Designing a minibinder against a bacterial DUF3757 domain-containing protein

Target sequence: MHFMLLTALALSATLQFDCPATIETRQQLLGASPGWQAVTRNDMGEQHQPLSHRLDNLALFDGDPDERAQLKPDNGDSDALHYWSLDRRNPRPFYLVCHYRETAITLQQALPTGISYCRVNQPDPYQLRGLICRNE

Starting binder, 84 residues: MSSEGMSEEEIERRFMEILEELLEELRGAPTAEERLALRKRYARRFLREFPGLDPDLVLWVAFEYFDKLEDLVEAEMARRGARR

A model of the two together, with the target as the first chain:
């Protein structure tokens, strides 16, 4: 058995789940503010909407994120290496949740079944992209 | 870098030795909770034992074998008197 097996296996089961790098939103004042006018221009006349929000962080959940079963990375927050050991037969799908700067809006998706391992896909310290996972 | 001067052959031998230990523990760990705990413990062990290797590669390979060893144990149990 050769060390080359370590490199050959890395390609065949890779799944990549990328968060959108930005999202756009439009804010609207709710409720009445008598005597005031809401505007979306900055002081230089430039339109300040739509707002663009950069990807800030991600999280992995066991089941629907509304149930709040967030999974902590196996090495915790103290290591640069962020990965999760996962039960490939988990009865609920895992969810990827993408968080964005300066908005409460998140994006989420259920991951396919059979995933046993995920790591953060961050090719450099300034560019978080999403997850790279192993499927059986 | 700790014990790093390991040849490619020494790395493969040590990797397989650790997997053999895991296989024995899997035979005694019938629940999903126990098996997940074993995966977590052994993933950390592989990272400690091979600090000169790319940790993403070490984990990728380790988790491939974790899945295979669980399949092996399940096949052994099915042959002994239970069908899935």
């Amino acid at each position: 058995m050769h060390f080359m097996l370590l490199t050959a296996l890395a390609l065949s089961a890779t799944l990549q789940f990328d968060c959108p790098a930005t999202i756009e939103t439009r804010q609207q004042l709710l409720g009445a503010s008598p005597g005031w006018q809401a505007v979306t221009r900055n002081d230089m006349g430039e339109q300040h909407q739509p707002l663009s929000h950069r990807l800030d962080n991600l999280a992995l959940f066991d089941g629907d994120p509304d149930e709040r079963a967030q999974l902590k990375p196996d090495n915790g927050d103290s290591d640069a290496l962020h990965y999760w050991s996962l039960d490939r037969r988990n009865p609920r799908p895992f969810y990827l949740v993408c968080h964005y700067r300066e908005t409460a809006i998140t994006l989420q998706q259920a991951l396919p079944t059979g995933i046993s391992y995920c790591r953060v896909n961050q090719p450099d310290p300034y560019q978080l992209r999403g997850l790279i996972c192993r499927n059986e | 870098m700790s014990s790093e001067g390991m040849s490619e052959e020494e790395i493969e031998r040590r990797f397989m030795e650790i997997l053999e230990e895991l296989l024995e523990e899997l035979r005694g760990a019938p629940t999903a909770e126990e098996r997940l705990a074993l995966r977590k413990r052994y993933a950390r062990r592989f990272l400690r034992e091979f600090p000169g290797l790319d940790p993403d590669l070490v984990l990728w390979v380790a988790f491939e074998y974790f899945d295979k060893l669980e399949d092996l144990v399940e096949a052994e149990m099915a042959r002994r008197g239970a069908r899935r």

The site centered on target strand residues Y83, S85, Y117, R119 and R134, flanked by a loop carrying D87, R88 and R89 and by the target's N-terminal segment. The binder met it mainly with helices 2 and 3. All structures and changes in binding below were computed, not measured.

1. The predicted effect of the binder mutations E12Y, L47Y and D67Q was strongly unfavorable for binding. No reliable pose emerged. E12 had hydrogen-bonded to the target's N-terminal backbone, L47 had packed against target L81 and Y83, and D67 had formed salt bridges with target R88 and R134. Losing that charge may have hurt, but no mutation was isolated.

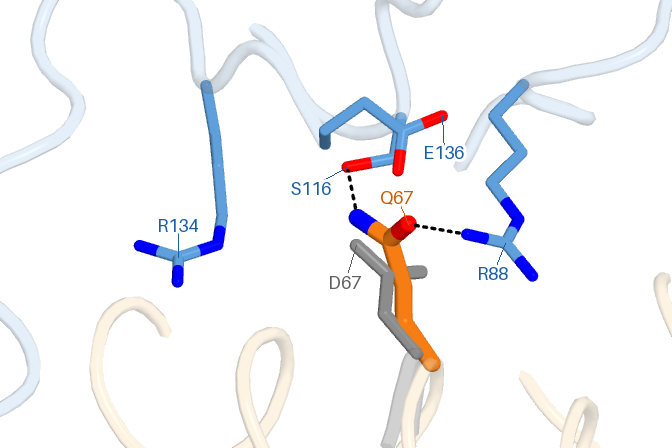
D67Q near target R88, S116, R134 and E136, with the old side chain gray, the new one orange and target residues blue. Here and below, any dashes link polar atoms that lie close in one sampled model; the text follows the consensus of the predictions, so the two can differ.

2. For A32S, the computed change in binding was essentially none. At this helix 2 position, serine only grazed target D87, as alanine had. The starting design remained the current lead.

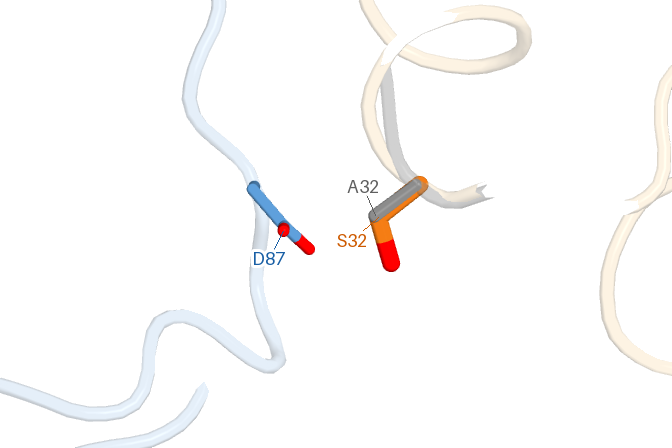
A32S beside target D87.

3. F63H rendered the binder more potent in the prediction. Histidine kept phenylalanine's packing from helix 3 against target S85 and Y117 and added a hydrogen bond to S85, while binder K40 gained one to that serine's backbone. A compact polar ring apparently suited this partly polar surface. F63H was carried forward into the current lead.

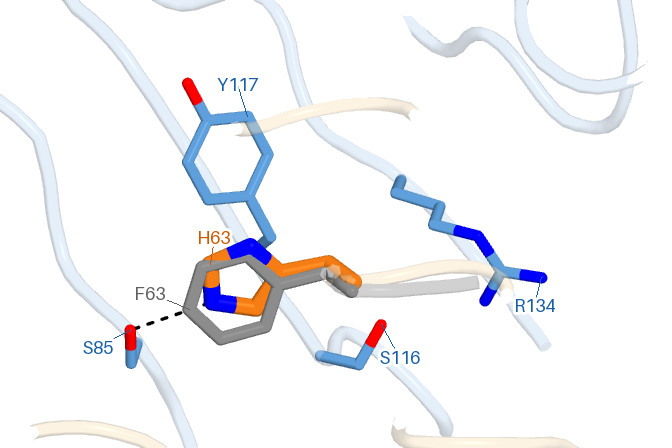
F63H with target S85, S116, Y117 and R134.

4. The modelled effect of A32S, now alongside H63, was neutral. The serine again made only glancing contact with target D87, and the mutation was not kept.

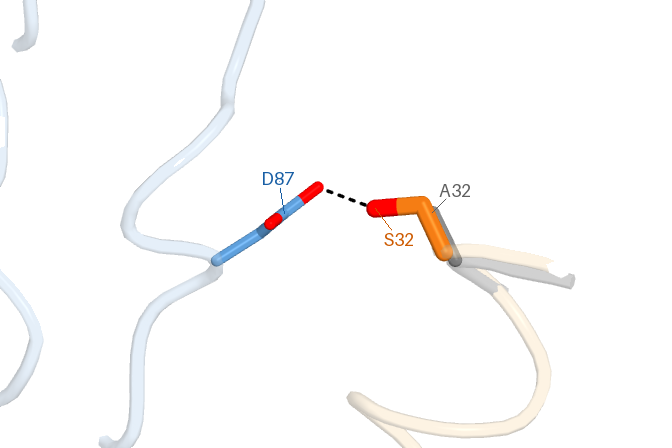
A32S next to target D87.

5. Against the target, the form with E8W, R39N and E70P was predicted to perform far worse than the current lead. W8, like E8, merely brushed the target's N-terminus. N39 removed a like-charge pairing with target R88, but P70 gave up a salt bridge to that arginine, and binder E74 lost its bridge to target R89. Proline may also have distorted helix 3, although the blame could not be divided.

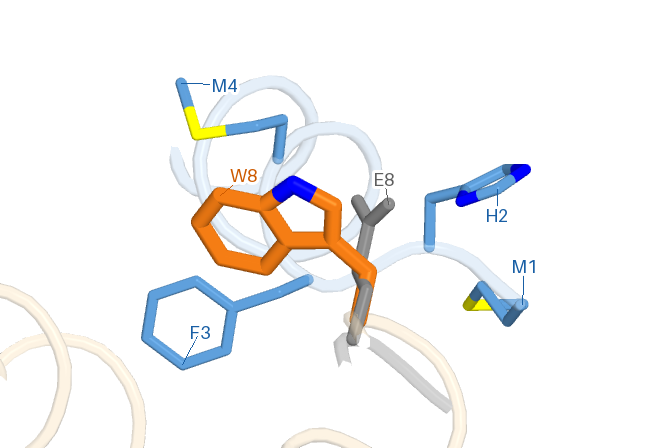
E8W near target M1, H2, F3 and M4.

6. With D71S, engagement with the target was expected to be preserved. Salt bridges from helix 3 to target R88 and R89 gave way to a hydrogen bond with R88. Binder E74 gained a salt bridge to R88, perhaps compensating. The current lead was unchanged.

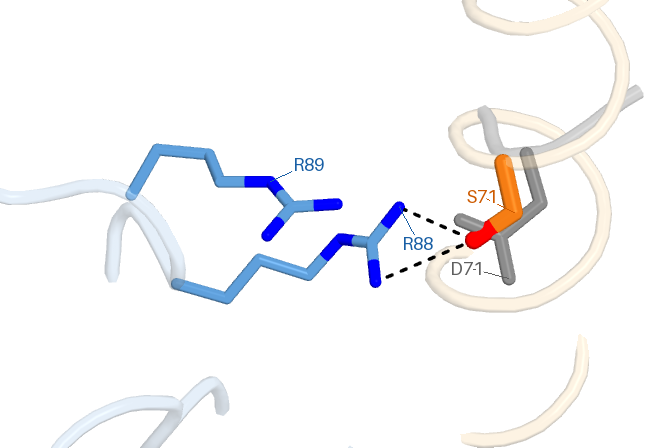
D71S facing target R88 and R89.

7. Together, E8Y, A32E and Y65T were predicted to be neutral for binding. Y8 stayed at the fringe of the target's N-terminus, and T65 lost tyrosine's faint contact with target L5 and L6. E32 put a negative charge near target D87, while binder R39 gained a hydrogen bond to the backbone of target L86. None of the mutations was kept.

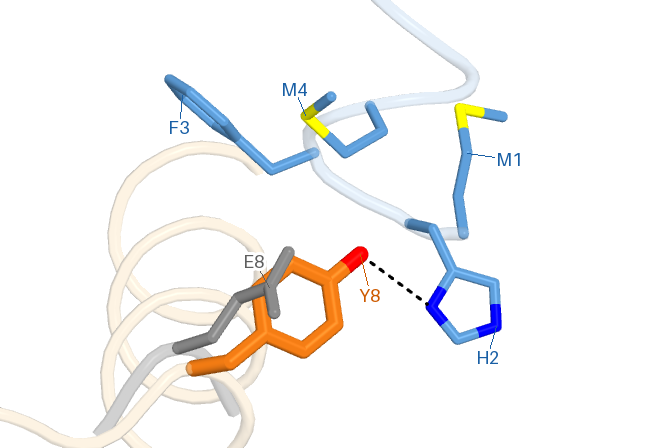
E8Y near target M1, H2, F3 and M4.

8. L59Y brought a large decrease in computed binding. Tyrosine packed from helix 3 against target Y83 and Y117 just as leucine had, but binder L47 lost its contact with Y83. The larger ring may have crowded its neighbors, though the contacts did not fully explain so steep a drop.

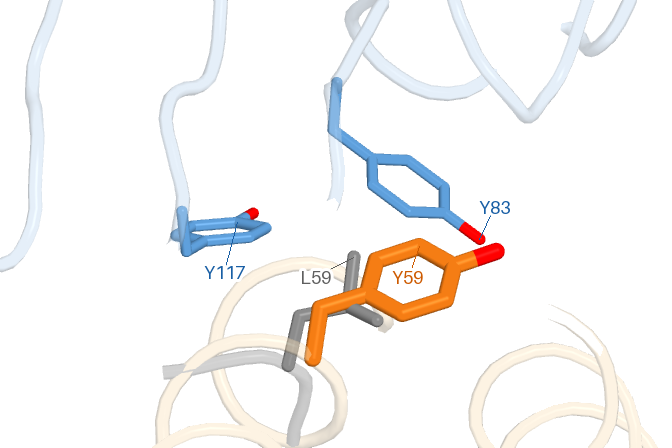
L59Y against target Y83 and Y117.

9. D56E left the modelled binder neither more nor less potent. The longer acid, early in helix 3, retained the packing and salt bridge with target R119 and also reached target L81. Either length seemed acceptable, and the current lead kept D56.

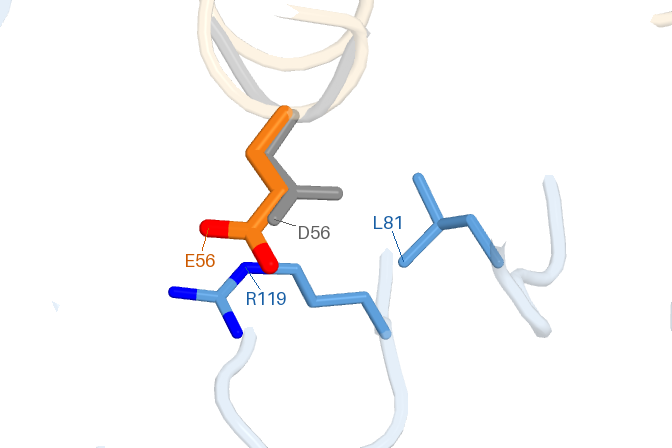
D56E with target L81 and R119.

10. The predicted effect of E64L on binding was neutral. Leucine gave up a salt bridge from helix 3 to target R134 but still packed against it and added contact with target A10. Nonpolar packing may have offset the lost charge. The mutation was not adopted.

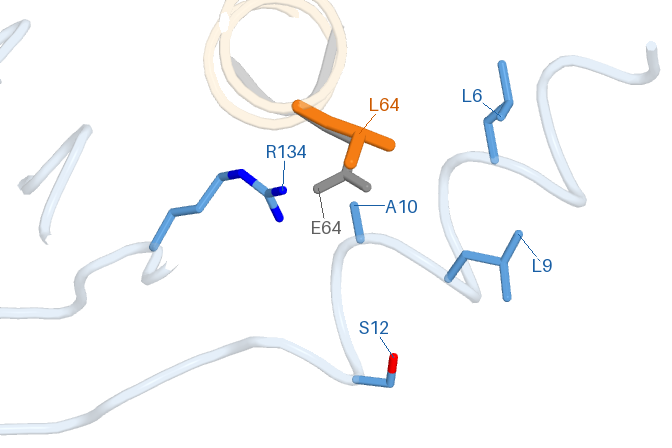
E64L near target L6, L9, A10, S12 and R134.

11. The L36W form performed far worse than the current lead in the prediction. Tryptophan kept leucine's packing from helix 2 against target L86 and hydrogen-bonded to the backbone of target S85. However, binder K40 lost its own bond to that backbone and its salt bridge with target D74, suggesting that the bulky ring displaced a valuable neighbor.

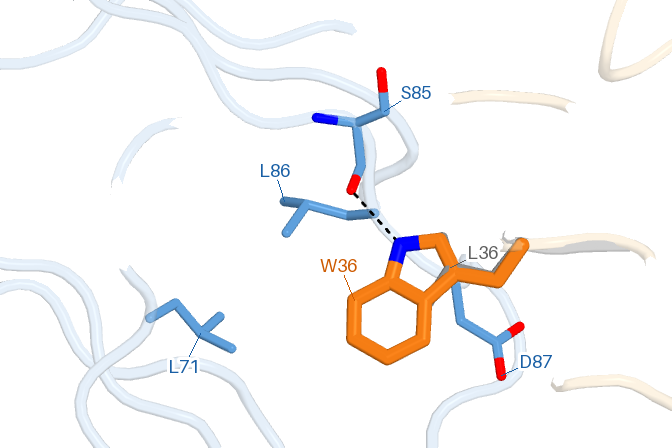
L36W with target L71, S85, L86 and D87.

12. With E8Q, R39D and K40M, engagement was expected to be severely impaired. The complex could not be modelled with confidence. E8 had been peripheral, and an acid at 39 might seem a good match for target R88. Methionine, however, could not reproduce K40's side-chain bonds to target D74 and S85, a plausible but unisolated cause.

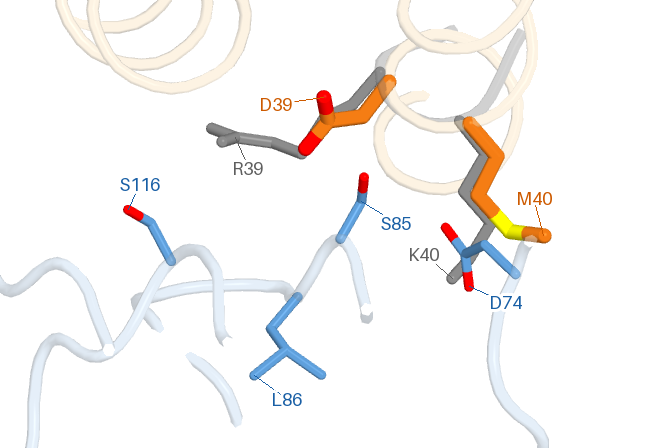
K40M and R39D, laid onto the earlier design's pose, near target D74, S85, L86 and S116.

13. The computed effect of L26F, A32S and V61T was favorable for binding. S32 now hydrogen-bonded to target D87 and packed against target R89. T61 touched target L5, whereas valine had made no lasting contact. Position 26, in helix 1, stayed off the interface. A32S alone had been neutral, so the gain probably needed at least one of the other mutations. All three entered the current lead.

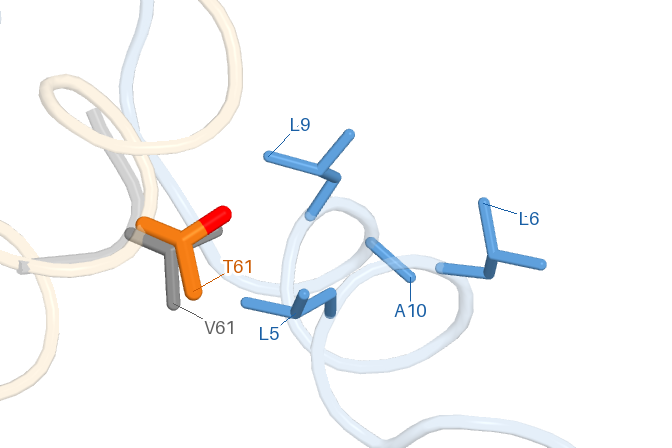
V61T with target L5, L6, L9 and A10.

14. For E12Y, D56K and E70H, the predicted change was a large decrease in binding. No dependable pose was found. E12 had packed against target F3, D56 against target R119, and E70 had formed a salt bridge with target R88. Removing acids beside arginines, and substituting a lysine at one of them, probably spoiled the charge match, though individual effects were unresolved.

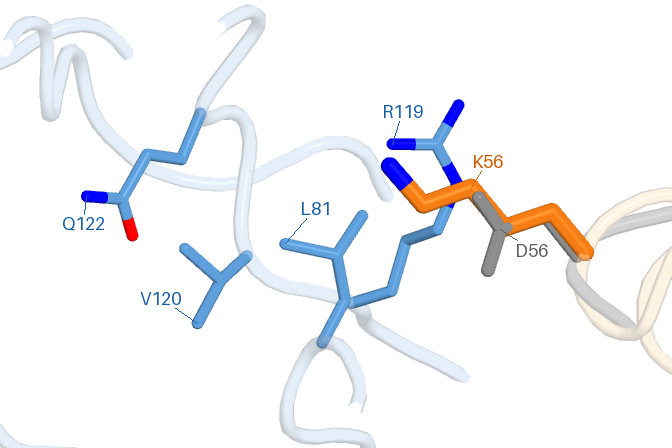
D56K, laid onto the earlier design's pose, near target L81, R119, V120 and Q122.

15. D67K rendered the modelled binder far less potent. Aspartate had formed a salt bridge with target R134 and hydrogen bonds with target S116 and R88. Lysine lost these and set a positive charge near R88, though it still packed against target E136. This single mutation suggested that the surrounding arginines called for an acid.

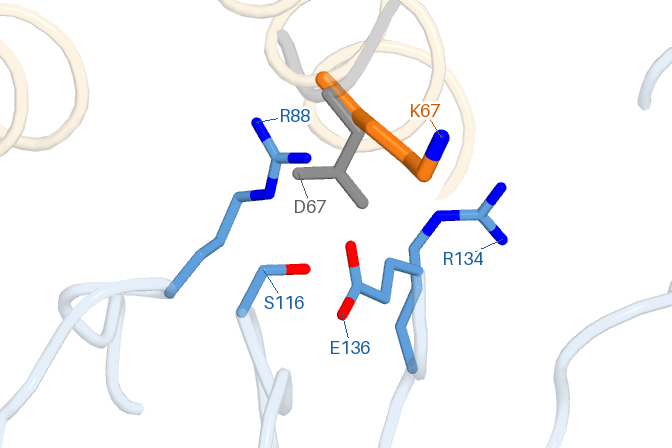
D67K among target R88, S116, R134 and E136.

16. The predicted effect of E8L, L36G and L47Y was highly detrimental. L8 made no stable target contact. G36 lost leucine's packing across target S85, L86 and D87, and glycine may have loosened helix 2. Y47 traded target Y83 for packing and a hydrogen bond with target D79. Either loss of packing could have contributed.

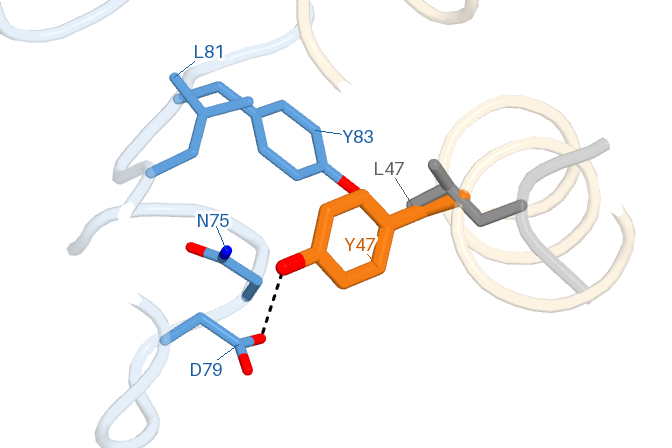
L47Y near target N75, D79, L81 and Y83.

17. The E64F form was predicted to perform on a par with the current lead. Like leucine earlier, phenylalanine packed against target A10 and R134, and binder W60 gained a hydrogen bond to the A10 backbone. The position appeared tolerant, and E64 was retained.

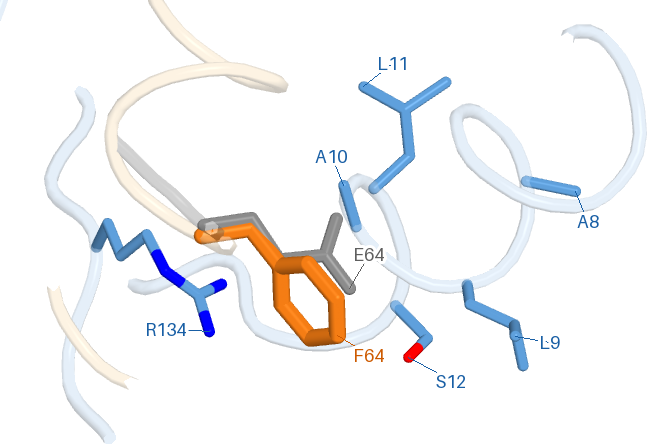
E64F with target A8, L9, A10, L11, S12 and R134.

18. With H63Y, engagement was expected to be impaired. Tyrosine kept the hydrogen bond to target S85 and the packing against S85 and Y117, yet binder K40 lost its bonds to target D74 and the S85 backbone. Histidine may have been best because it offered the hydrogen bond phenylalanine lacked without tyrosine's bulk. H63 stayed.

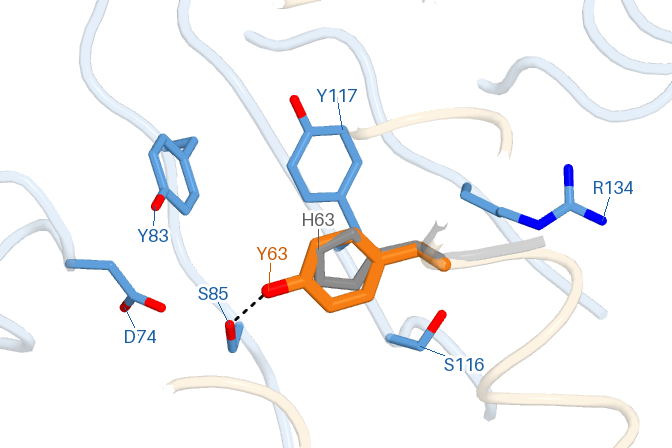
H63Y with target D74, Y83, S85, S116, Y117 and R134.

The best design was the lead from trial 13, carrying L26F, A32S, V61T and F63H. It had a confidently modelled interface and was predicted to bind far better than the start.

Final binder: MSSEGMSEEEIERRFMEILEELLEEFRGAPTSEERLALRKRYARRFLREFPGLDPDLVLWTAHEYFDKLEDLVEAEMARRGARR

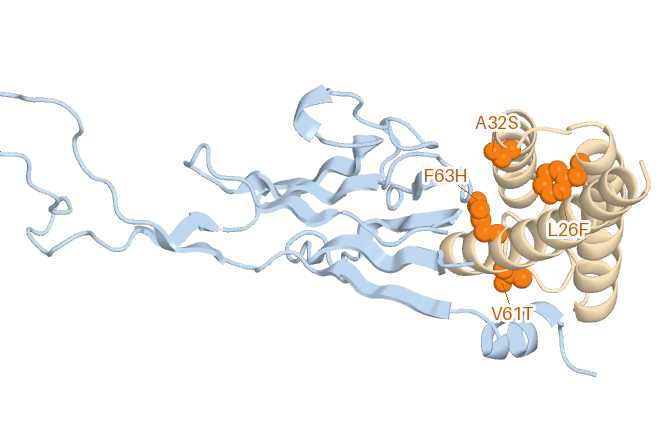
The final complex, with the target pale blue, the binder pale orange and side chains that differ from the start as orange spheres.

Overall, the predictions favored a closely fitted core on the target's strands: leucine at binder position 59 against target Y83 and Y117, and histidine at 63 against target S85. Binder W60 packed broadly across target T14, Y117, C133 and R134, and L47 rested on target Y83, but neither was tested alone. On helix 2, the predictions favored leucine at 36 and an undisturbed K40, whose bonds to the target weakened in several losing variants. Serine at 32 and threonine at 61 added edge contacts, with a benefit seen only in combination with F26.

The target's arginines favored acidic partners on helix 3, most clearly binder D67, with D56, E70 and E74 also facing them. Binder positions 64 and 71 tolerated loss of charge. The changes to avoid were a positive charge at 67, larger rings at 36, 59 or 63 and, less certainly, a lysine at 56 or proline or glycine within the contacting helices.